# Sequence variants of a nanobody designed against YoeB

The target is the bacterial endoribonuclease YoeB.

Target sequence: MRLVFEDQGWEDYTSWLKNDRKMLARINRLIEDVKRDPFTGIGKPEPLKYHLPGVWSRRIDDEHRLVYLVTDKEVVILAARYHY

Starting nanobody, numbered sequentially along the chain: EVQLVESGGGLVQPGGSLRLSCAASGFTFRYYFMSWVRQAPGKGLEWVATIYYDESTIYYVDSVKGRFTISRDNAKKSLYLQMNSLRAEDTAVYYCARVGLNINSDGVEAYIDHRGQGTLVTVSS

Co-folded model of the target and the binder:
Amino acid sequence: MRLVFEDQGWEDYTSWLKNDRKMLARINRLIEDVKRDPFTGIGKPEPLKYHLPGVWSRRIDDEHRLVYLVTDKEVVILAARYHY
Amino acid sequence: EVQLVESGGGLVQPGGSLRLSCAASGFTFRYYFMSWVRQAPGKGLEWVATIYYDESTIYYVDSVKGRFTISRDNAKKSLYLQMNSLRAEDTAVYYCARVGLNINSDGVEAYIDHRGQGTLVTVSS
């Protein structure tokens, strides 16, 4: 299964290189576990509550989430930080 | 400013076809999940179809599968809905919608952050 970063996900991911390498290490562990099994594992994986089937999240920490889309061929990283 | 302008609605017989179009401006179109949503008379909004930014990852509500085709052209900033084999229950105002994601400590929620004025589709003999 291929790993793809959407533009927001890549921007979020690379922002941690400058600001918090421990956070980046956590995100890398989450991504590896998503690739192993997108629906179970670390970070309390949960589906989006409404309307976009295939979109899931896992907790990075108390404030931030890894948000990803699961397709037949790809895991697409949509976000890797808090956004509202 | 974000603008979404729908067109292509009208009156059509059962079994007929229509093609809806949506022109988008004021934002980077290719970065957004886009949807068609509809509101039948006296009903709430129903999410009909969503197309993801890759132009090929697509969701449909079960009632339209096999009859409707969502597509997008990221270069033209346009969203489309080809509606075939139309039925009376497809009668509704159809809205082009930009999908936002709210990501916080409580979870992730999709919402319609902008929609157009809508285009009326009436299916009647």
């Amino acid at each position: 299964m291929r790993l793809v970063f959407e533009d927001q996900g890549w921007e979020d991911y690379t922002s941690w290189l400058k600001n918090d390498r421990k956070m980046l290490a956590r995100i890398n562990r989450l991504i590896e576990d998503v690739k192993r099994d997108p629906f179970t594992g670390i970070g309390k994986p949960e589906p989006l509550k409404y309307h976009l089937p295939g979109v899931w999240s896992r907790r990075i920490d108390d404030e931030h989430r890894l948000v990803y889309l699961v397709t037949d061929k790809e895991v697409v990283i949509l976000a890797a930080r808090y956004h509202y | 400013e974000v603008q979404l302008v729908e067109s292509g609605g009208g009156l059509v017989q059962p079994g007929g076809s229509l093609r809806l179009s949506c022109a988008a401006s004021g934002f980077t179109f290719r970065y957004y999940f886009m949807s068609w949503v509809r509101q039948a008379p006296g009903k709430g909004l129903e999410w009909v179809a969503t197309i993801y930014y890759d132009e090929s990852t697509i969701y449909y509500v079960d009632s339209v599968k096999g009859r409707f085709t969502i597509s997008r052209d990221n270069a033209k900033k346009s969203l489309y809905l080809q509606m075939n084999s139309l039925r009376a229950e497809d009668t509704a105002v159809y809205y082009c919608a930009r999908v936002g994601l709210n990501i916080n400590s409580d979870g992730v929620e999709a919402y319609i952050d902008h929609r157009g004025q809508g285009t009326l589709v009436t299916v009647s003999s």

All structures and effects of sequence changes described here are computed predictions, not measurements.

## Step 1: Arg30 to His and Phe33 to Ile

In the binder's CDR1, Arg30 has no consistent target partner, while Phe33 rests against YoeB Leu52, Val55 and Leu78. With His and Ile in their places, predicted affinity falls. His30 remains unengaged and Ile33 reaches only Leu52, although binder Tyr52 picks up Val55. Losing the broad ring is the likelier cause, but the changes are not separated.

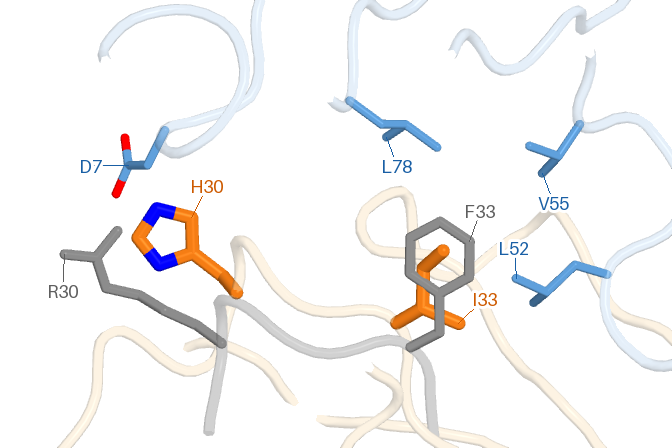
Arg30 to His and Phe33 to Ile, with old side chains gray, new ones orange, and target Asp7, Leu52, Val55 and Leu78 blue. In every panel, a dashed line is a polar contact in that particular model; the description keeps to bonds found in a majority of the models.

## Step 2: Gly107 to Glu

Gly107 in CDR3 grazes target Glu46 and Arg65. Glutamate here is predicted to be harmless, and the parent sequence stays. Glu107 only brushes Arg65 and forms no salt bridge, which may explain why its charge adds nothing.

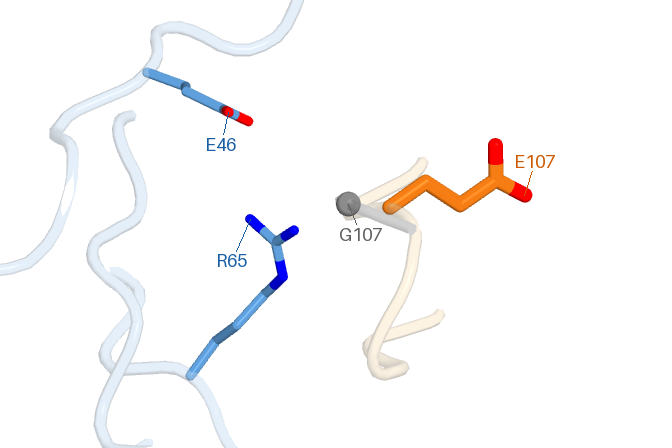
Gly107 to Glu, with target Glu46 and Arg65.

## Step 3: Tyr31 to Ser

Tyr31 in CDR1 lies against target Asp7. Predicted affinity rises with serine, and the change enters the parent sequence. Ser31 makes only glancing contact with target Glu6, so the benefit may come from removing a bulky ring beside a carboxylate that prefers water.

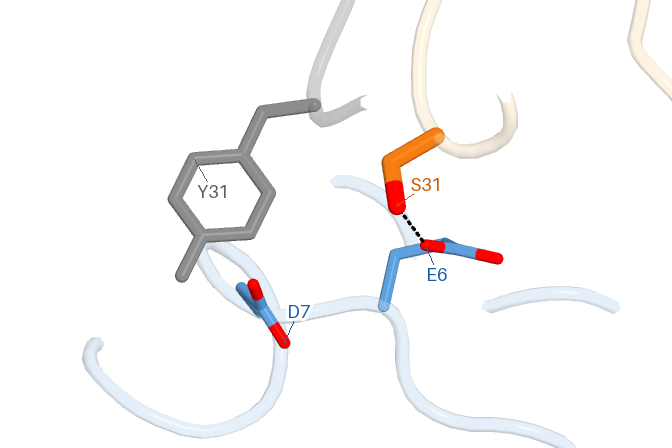
Tyr31 to Ser, with target Glu6 and Asp7.

## Step 4: Thr50 to Tyr

Thr50 in CDR2 touches target Leu52. The tyrosine variant is a better predicted binder and is carried forward. Its ring meets target His51, Leu52 and Pro53, and it hydrogen-bonds to His51. Wider coverage of this loop plausibly helps in this sequence context.

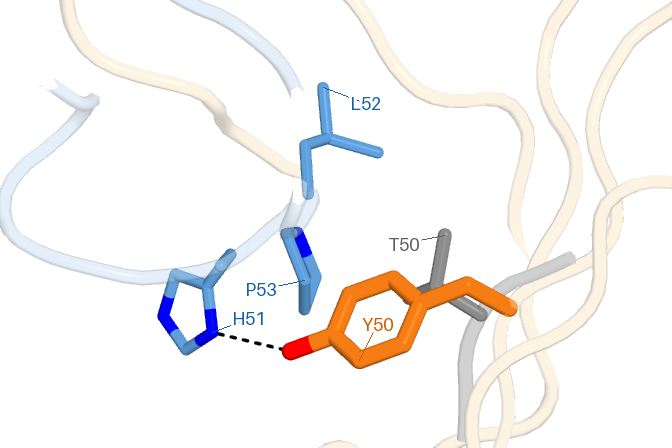
Thr50 to Tyr, with target His51, Leu52 and Pro53.

## Step 5: Tyr53 to Met and Asn104 to Ser

Tyr53 in CDR2 lacks a stable target contact, while Asn104 in CDR3 touches target Tyr84 and hydrogen-bonds through its backbone to Arg65. Together, the changes are predicted to be helpful, and both are kept.

Met53 skims target Glu6 and Leu78, and Ser104 preserves the asparagine's contacts. Binder Tyr52 replaces binder Tyr50 against target Pro53, while target Arg65 gains a hydrogen bond with the Ser105 backbone and loses contact with Val108, both in CDR3. Neither change can be credited alone.

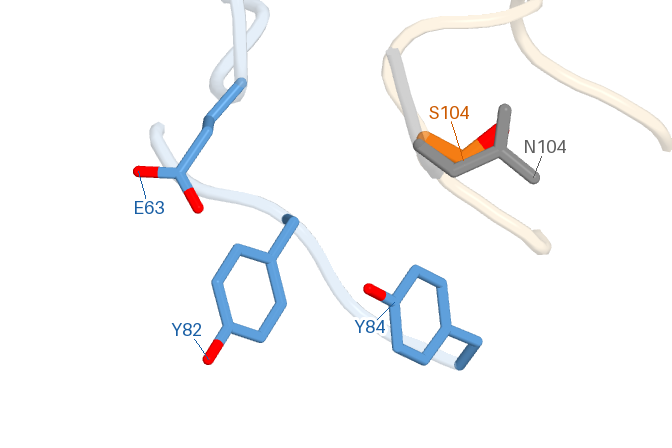
Asn104 to Ser, with target Glu63, Tyr82 and Tyr84.

## Step 6: Leu101 to Thr

Leu101 in CDR3 sits against Leu78 on a target strand. Predicted affinity falls sharply with threonine, so leucine stays. The variant cannot be placed reliably on YoeB, leaving its contacts unknown. A shorter, more polar side chain may cover this hydrophobic patch poorly.

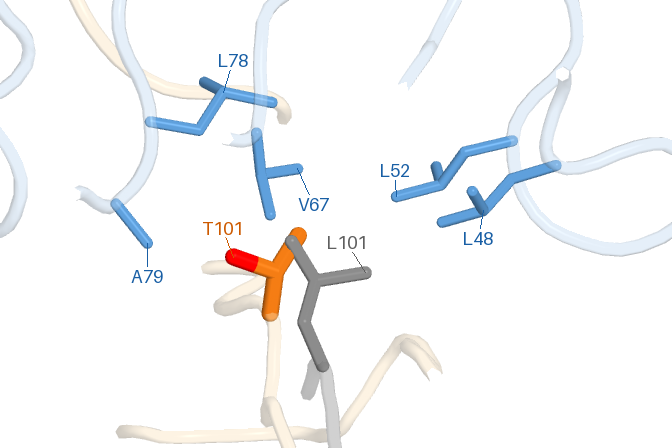
Leu101 to Thr, with target Leu48, Leu52, Val67, Leu78 and Ala79.

## Step 7: Tyr52 to Asn

Tyr52 in CDR2 contacts target Leu52, Pro53 and Leu69 and hydrogen-bonds to the backbone of the first two. Asparagine gives a much poorer predicted binder. Asn52 retains only Leu69, and binder Phe33 loses target Leu78. Binder Tyr50 gains contact with Pro53 and a bond to the Leu52 backbone, and Met53 in CDR2 meets target Glu6, but these apparently cannot replace the ring and its hydroxyl.

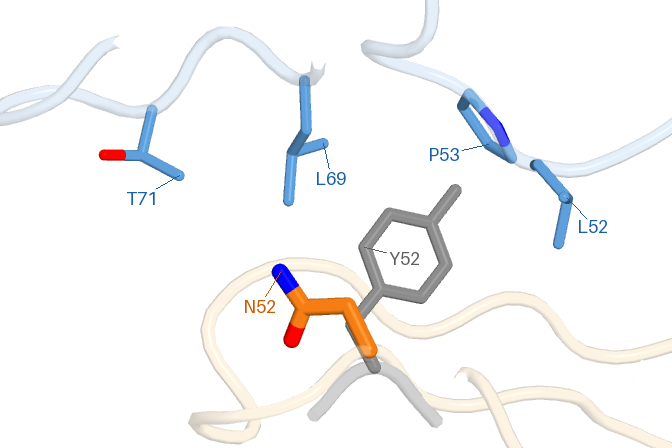
Tyr52 to Asn, with target Leu52, Pro53, Leu69 and Thr71.

## Step 8: Tyr52 to Trp

The same tyrosine, with its ring contacts and two hydrogen bonds, becomes a larger aromatic residue. This is predicted to be very harmful. Trp52 still touches target Leu52, Pro53 and Leu69 but makes neither bond, suggesting that a ring is insufficient without the hydroxyl.

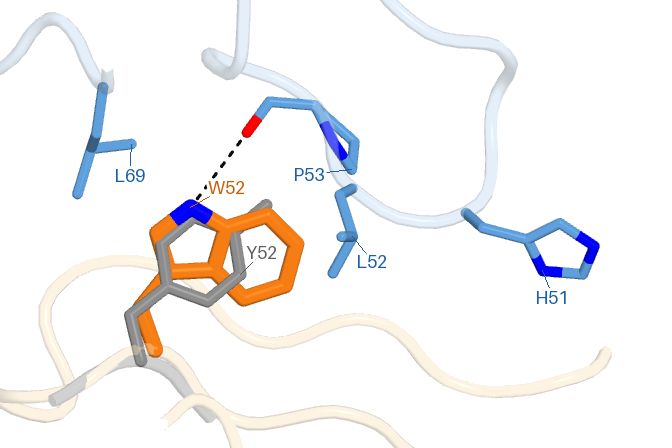
Tyr52 to Trp, with target His51, Leu52, Pro53 and Leu69.

## Step 9: Tyr50 to Thr and Val99 to Leu

Binder Tyr50 hydrogen-bonds to target His51 and lies against it and Leu52, which Val99 in CDR3 also touches. With threonine restored and leucine introduced, predicted affinity is about unchanged, and neither is kept. Both new residues only graze Leu52. Given step 4, the contacts do not explain this tolerance: Leu99 may compensate, or Tyr50 may matter less in the current parent sequence.

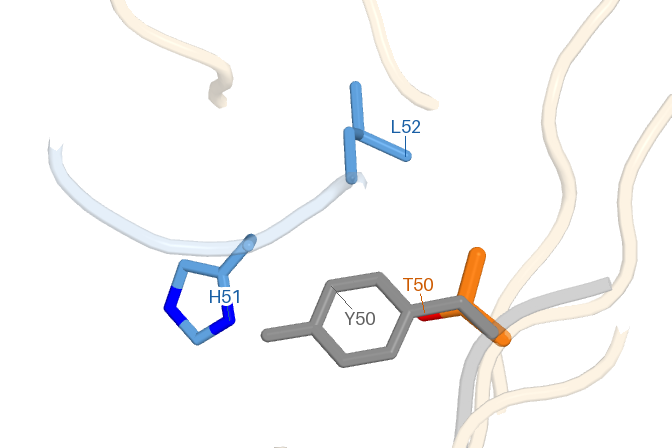
Tyr50 to Thr, with target His51 and Leu52.

## Step 10: Tyr59 to Glu

Tyr59 in CDR2 leans on target Pro53. The glutamate variant is a comparable predicted binder and is not adopted. Glu59 trades the ring contact for a hydrogen bond to the backbone of target Leu52, perhaps an even exchange.

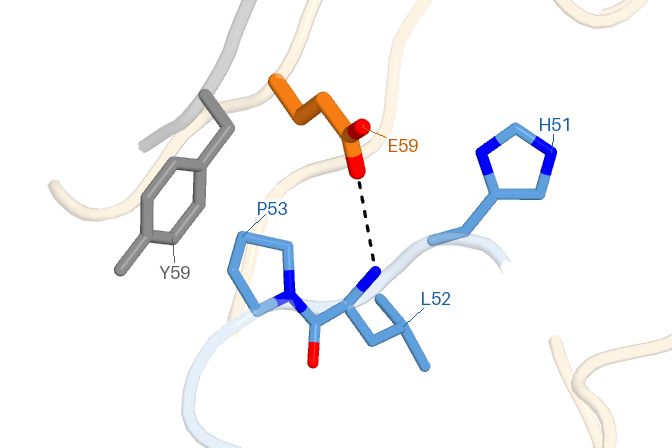
Tyr59 to Glu, with target His51, Leu52 and Pro53.

## Step 11: Val108 to Ser

Val108 in CDR3 nestles against target Leu48 and Val67. With serine, predicted affinity falls steeply. Ser108 keeps Leu48 and pairs its backbone with that of target Lys49, but loses Val67. Binder Tyr52 also loses its packing against target Leu52 and Pro53 and its bond to Pro53, though binder Tyr50 reaches that proline. Valine probably both covers nonpolar surface and helps seat the binder.

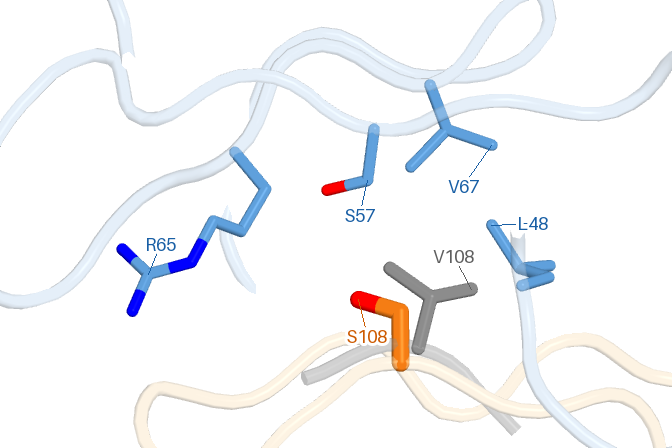
Val108 to Ser, with target Leu48, Ser57, Arg65 and Val67.

## Step 12: Leu101 to Gln

Binder Leu101, the partner of target Leu78, becomes glutamine. The result is a far poorer predicted binder, with no trustworthy bound arrangement. Glutamine is close to leucine in size, so this step and the threonine variant together suggest a need for hydrophobic character.

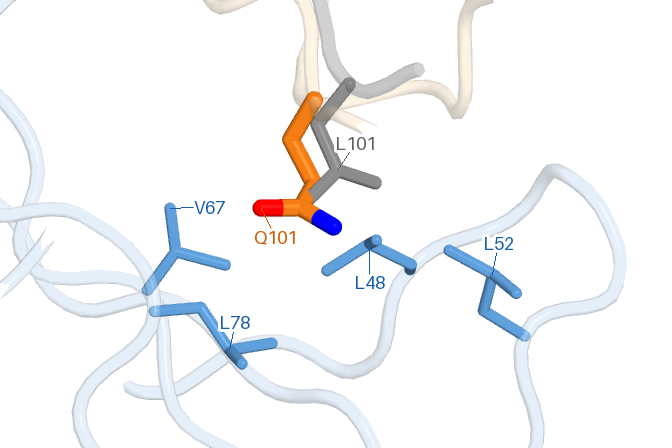
Leu101 to Gln, with target Leu48, Leu52, Val67 and Leu78.

## Step 13: Ile103 to Tyr

Ile103 in CDR3 contacts target Arg65, Val67, Tyr82 and His83, sharing a main-chain hydrogen bond with His83. Tyrosine is predicted to be strongly harmful. It touches the same four residues, but the bond disappears and binder Ser104 leaves target Tyr84, while binder Val108 gains target Ser57 and Arg65. The larger ring may push the two backbones apart.

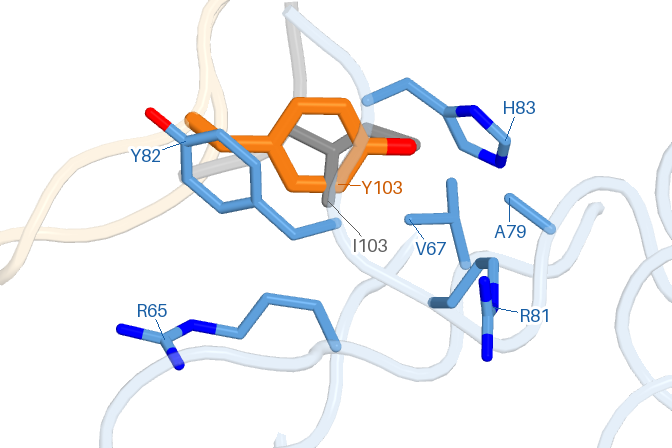
Ile103 to Tyr, with target Arg65, Val67, Ala79, Arg81, Tyr82 and His83.

## Step 14: Ser104 to Gln

Binder Ser104 touches target Tyr84 and bonds through its backbone to Arg65. Predicted affinity holds steady with glutamine, and serine is retained. Both interactions persist, probably because they depend little on the side chain. Nearby, binder Asn102 and Ser105 gain target Tyr84 and Glu63, respectively, while binder Ile103 loses Arg65.

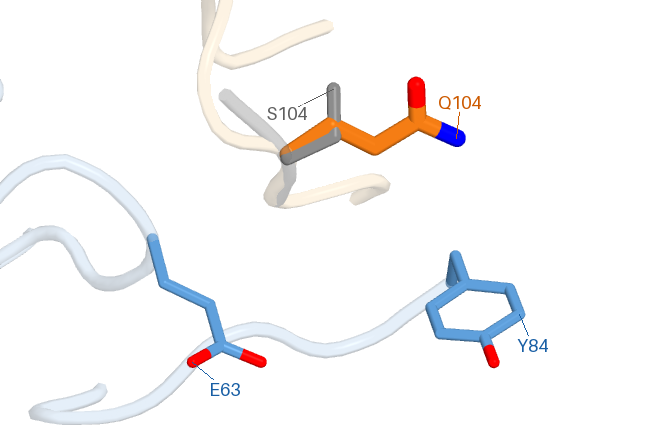
Ser104 to Gln, with target Glu63 and Tyr84.

## Step 15: Ile103 to Asp and Ser104 to Asp

These CDR3 neighbours together engage target Arg65, Val67 and Tyr82 through Tyr84. When both become aspartate, predicted affinity falls greatly. Asp103 forms a salt bridge with Arg65 and keeps Tyr82, but loses Val67 and His83, including the main-chain bond. Asp104 keeps its backbone bond but loses Tyr84. Binder Val108 also leaves Val67, while binder Met53 gains target Glu6. The salt bridge seemingly cannot repay the lost nonpolar contact, though neither change is tested alone.

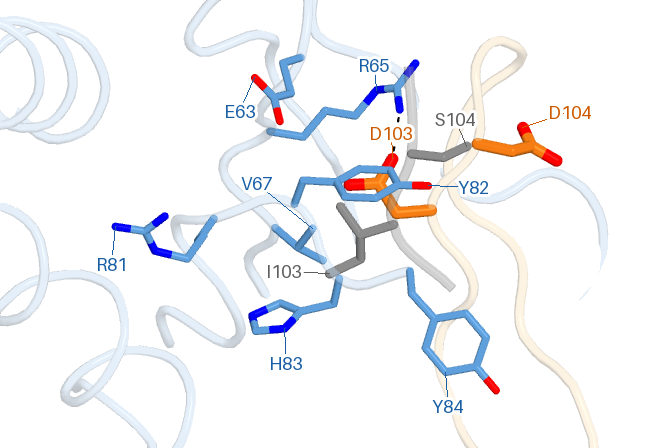
Ile103 to Asp and Ser104 to Asp, with target Glu63, Arg65, Val67 and Arg81 through Tyr84.

## Step 16: Phe33 to Pro

Binder Phe33 now spans target Leu52, Val55, Leu69 and Leu78. Proline is predicted to be severely harmful. Pro33 reaches only Leu52. In CDR3, Ser104 loses target Tyr84 and Ser105 its bond to target Arg59, although Val108 gains target Ser57 and Arg65. Like isoleucine, proline probably leaves the hydrophobic patch underfilled, and it may also distort the backbone.

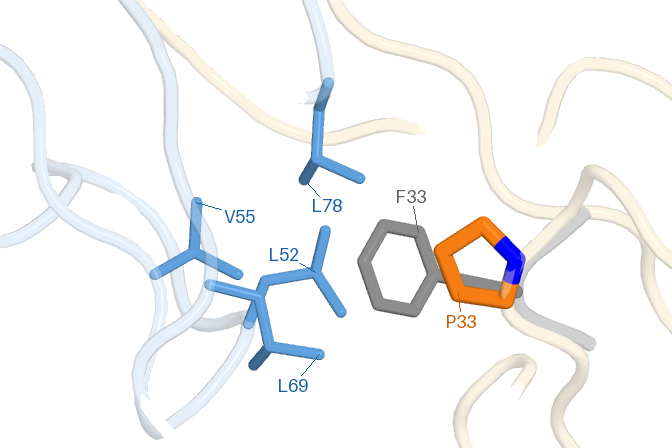
Phe33 to Pro, with target Leu52, Val55, Leu69 and Leu78.

## Final sequence and interface preferences

The best design combines Tyr31 to Ser, Thr50 to Tyr, Tyr53 to Met and Asn104 to Ser. It is a far better predicted binder than the starting nanobody, with a confidently modelled interface.

Final sequence: EVQLVESGGGLVQPGGSLRLSCAASGFTFRSYFMSWVRQAPGKGLEWVAYIYMDESTIYYVDSVKGRFTISRDNAKKSLYLQMNSLRAEDTAVYYCARVGLNISSDGVEAYIDHRGQGTLVTVSS

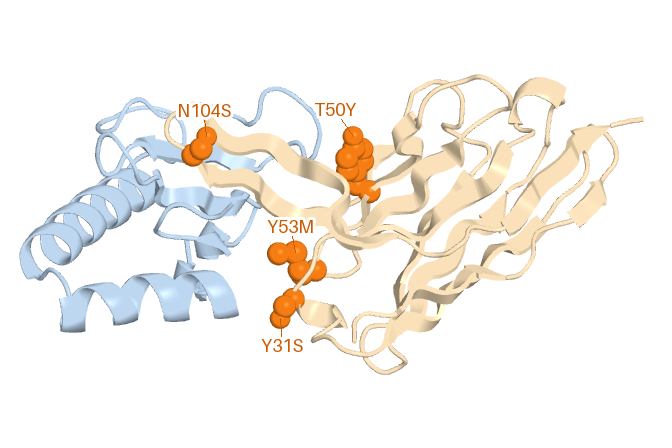
The final complex, with YoeB pale blue, the nanobody pale orange and side chains that differ from the start as orange spheres.

The predictions favor hydrophobic coverage of YoeB Leu48, Leu52, Val55, Val67, Leu69 and Leu78, supplied by the binder's aromatic Phe33 and aliphatic Leu101, Ile103 and Val108. They also favor hydrogen bonds to the target backbone, from binder Tyr52 to Leu52 and Pro53 and from the Ile103 main chain to His83.

Elsewhere on the binder, serine is preferred to tyrosine at 31, and tyrosine at 50 helps in at least one context. Positions 59, 104 and 107 tolerate the single polar replacements tried. The predictions disfavor removing the ring at 33, replacing the tyrosine at 52 even with tryptophan, placing polar residues at 101 or 108, and introducing a bulky ring at 103 or paired acids at 103 and 104.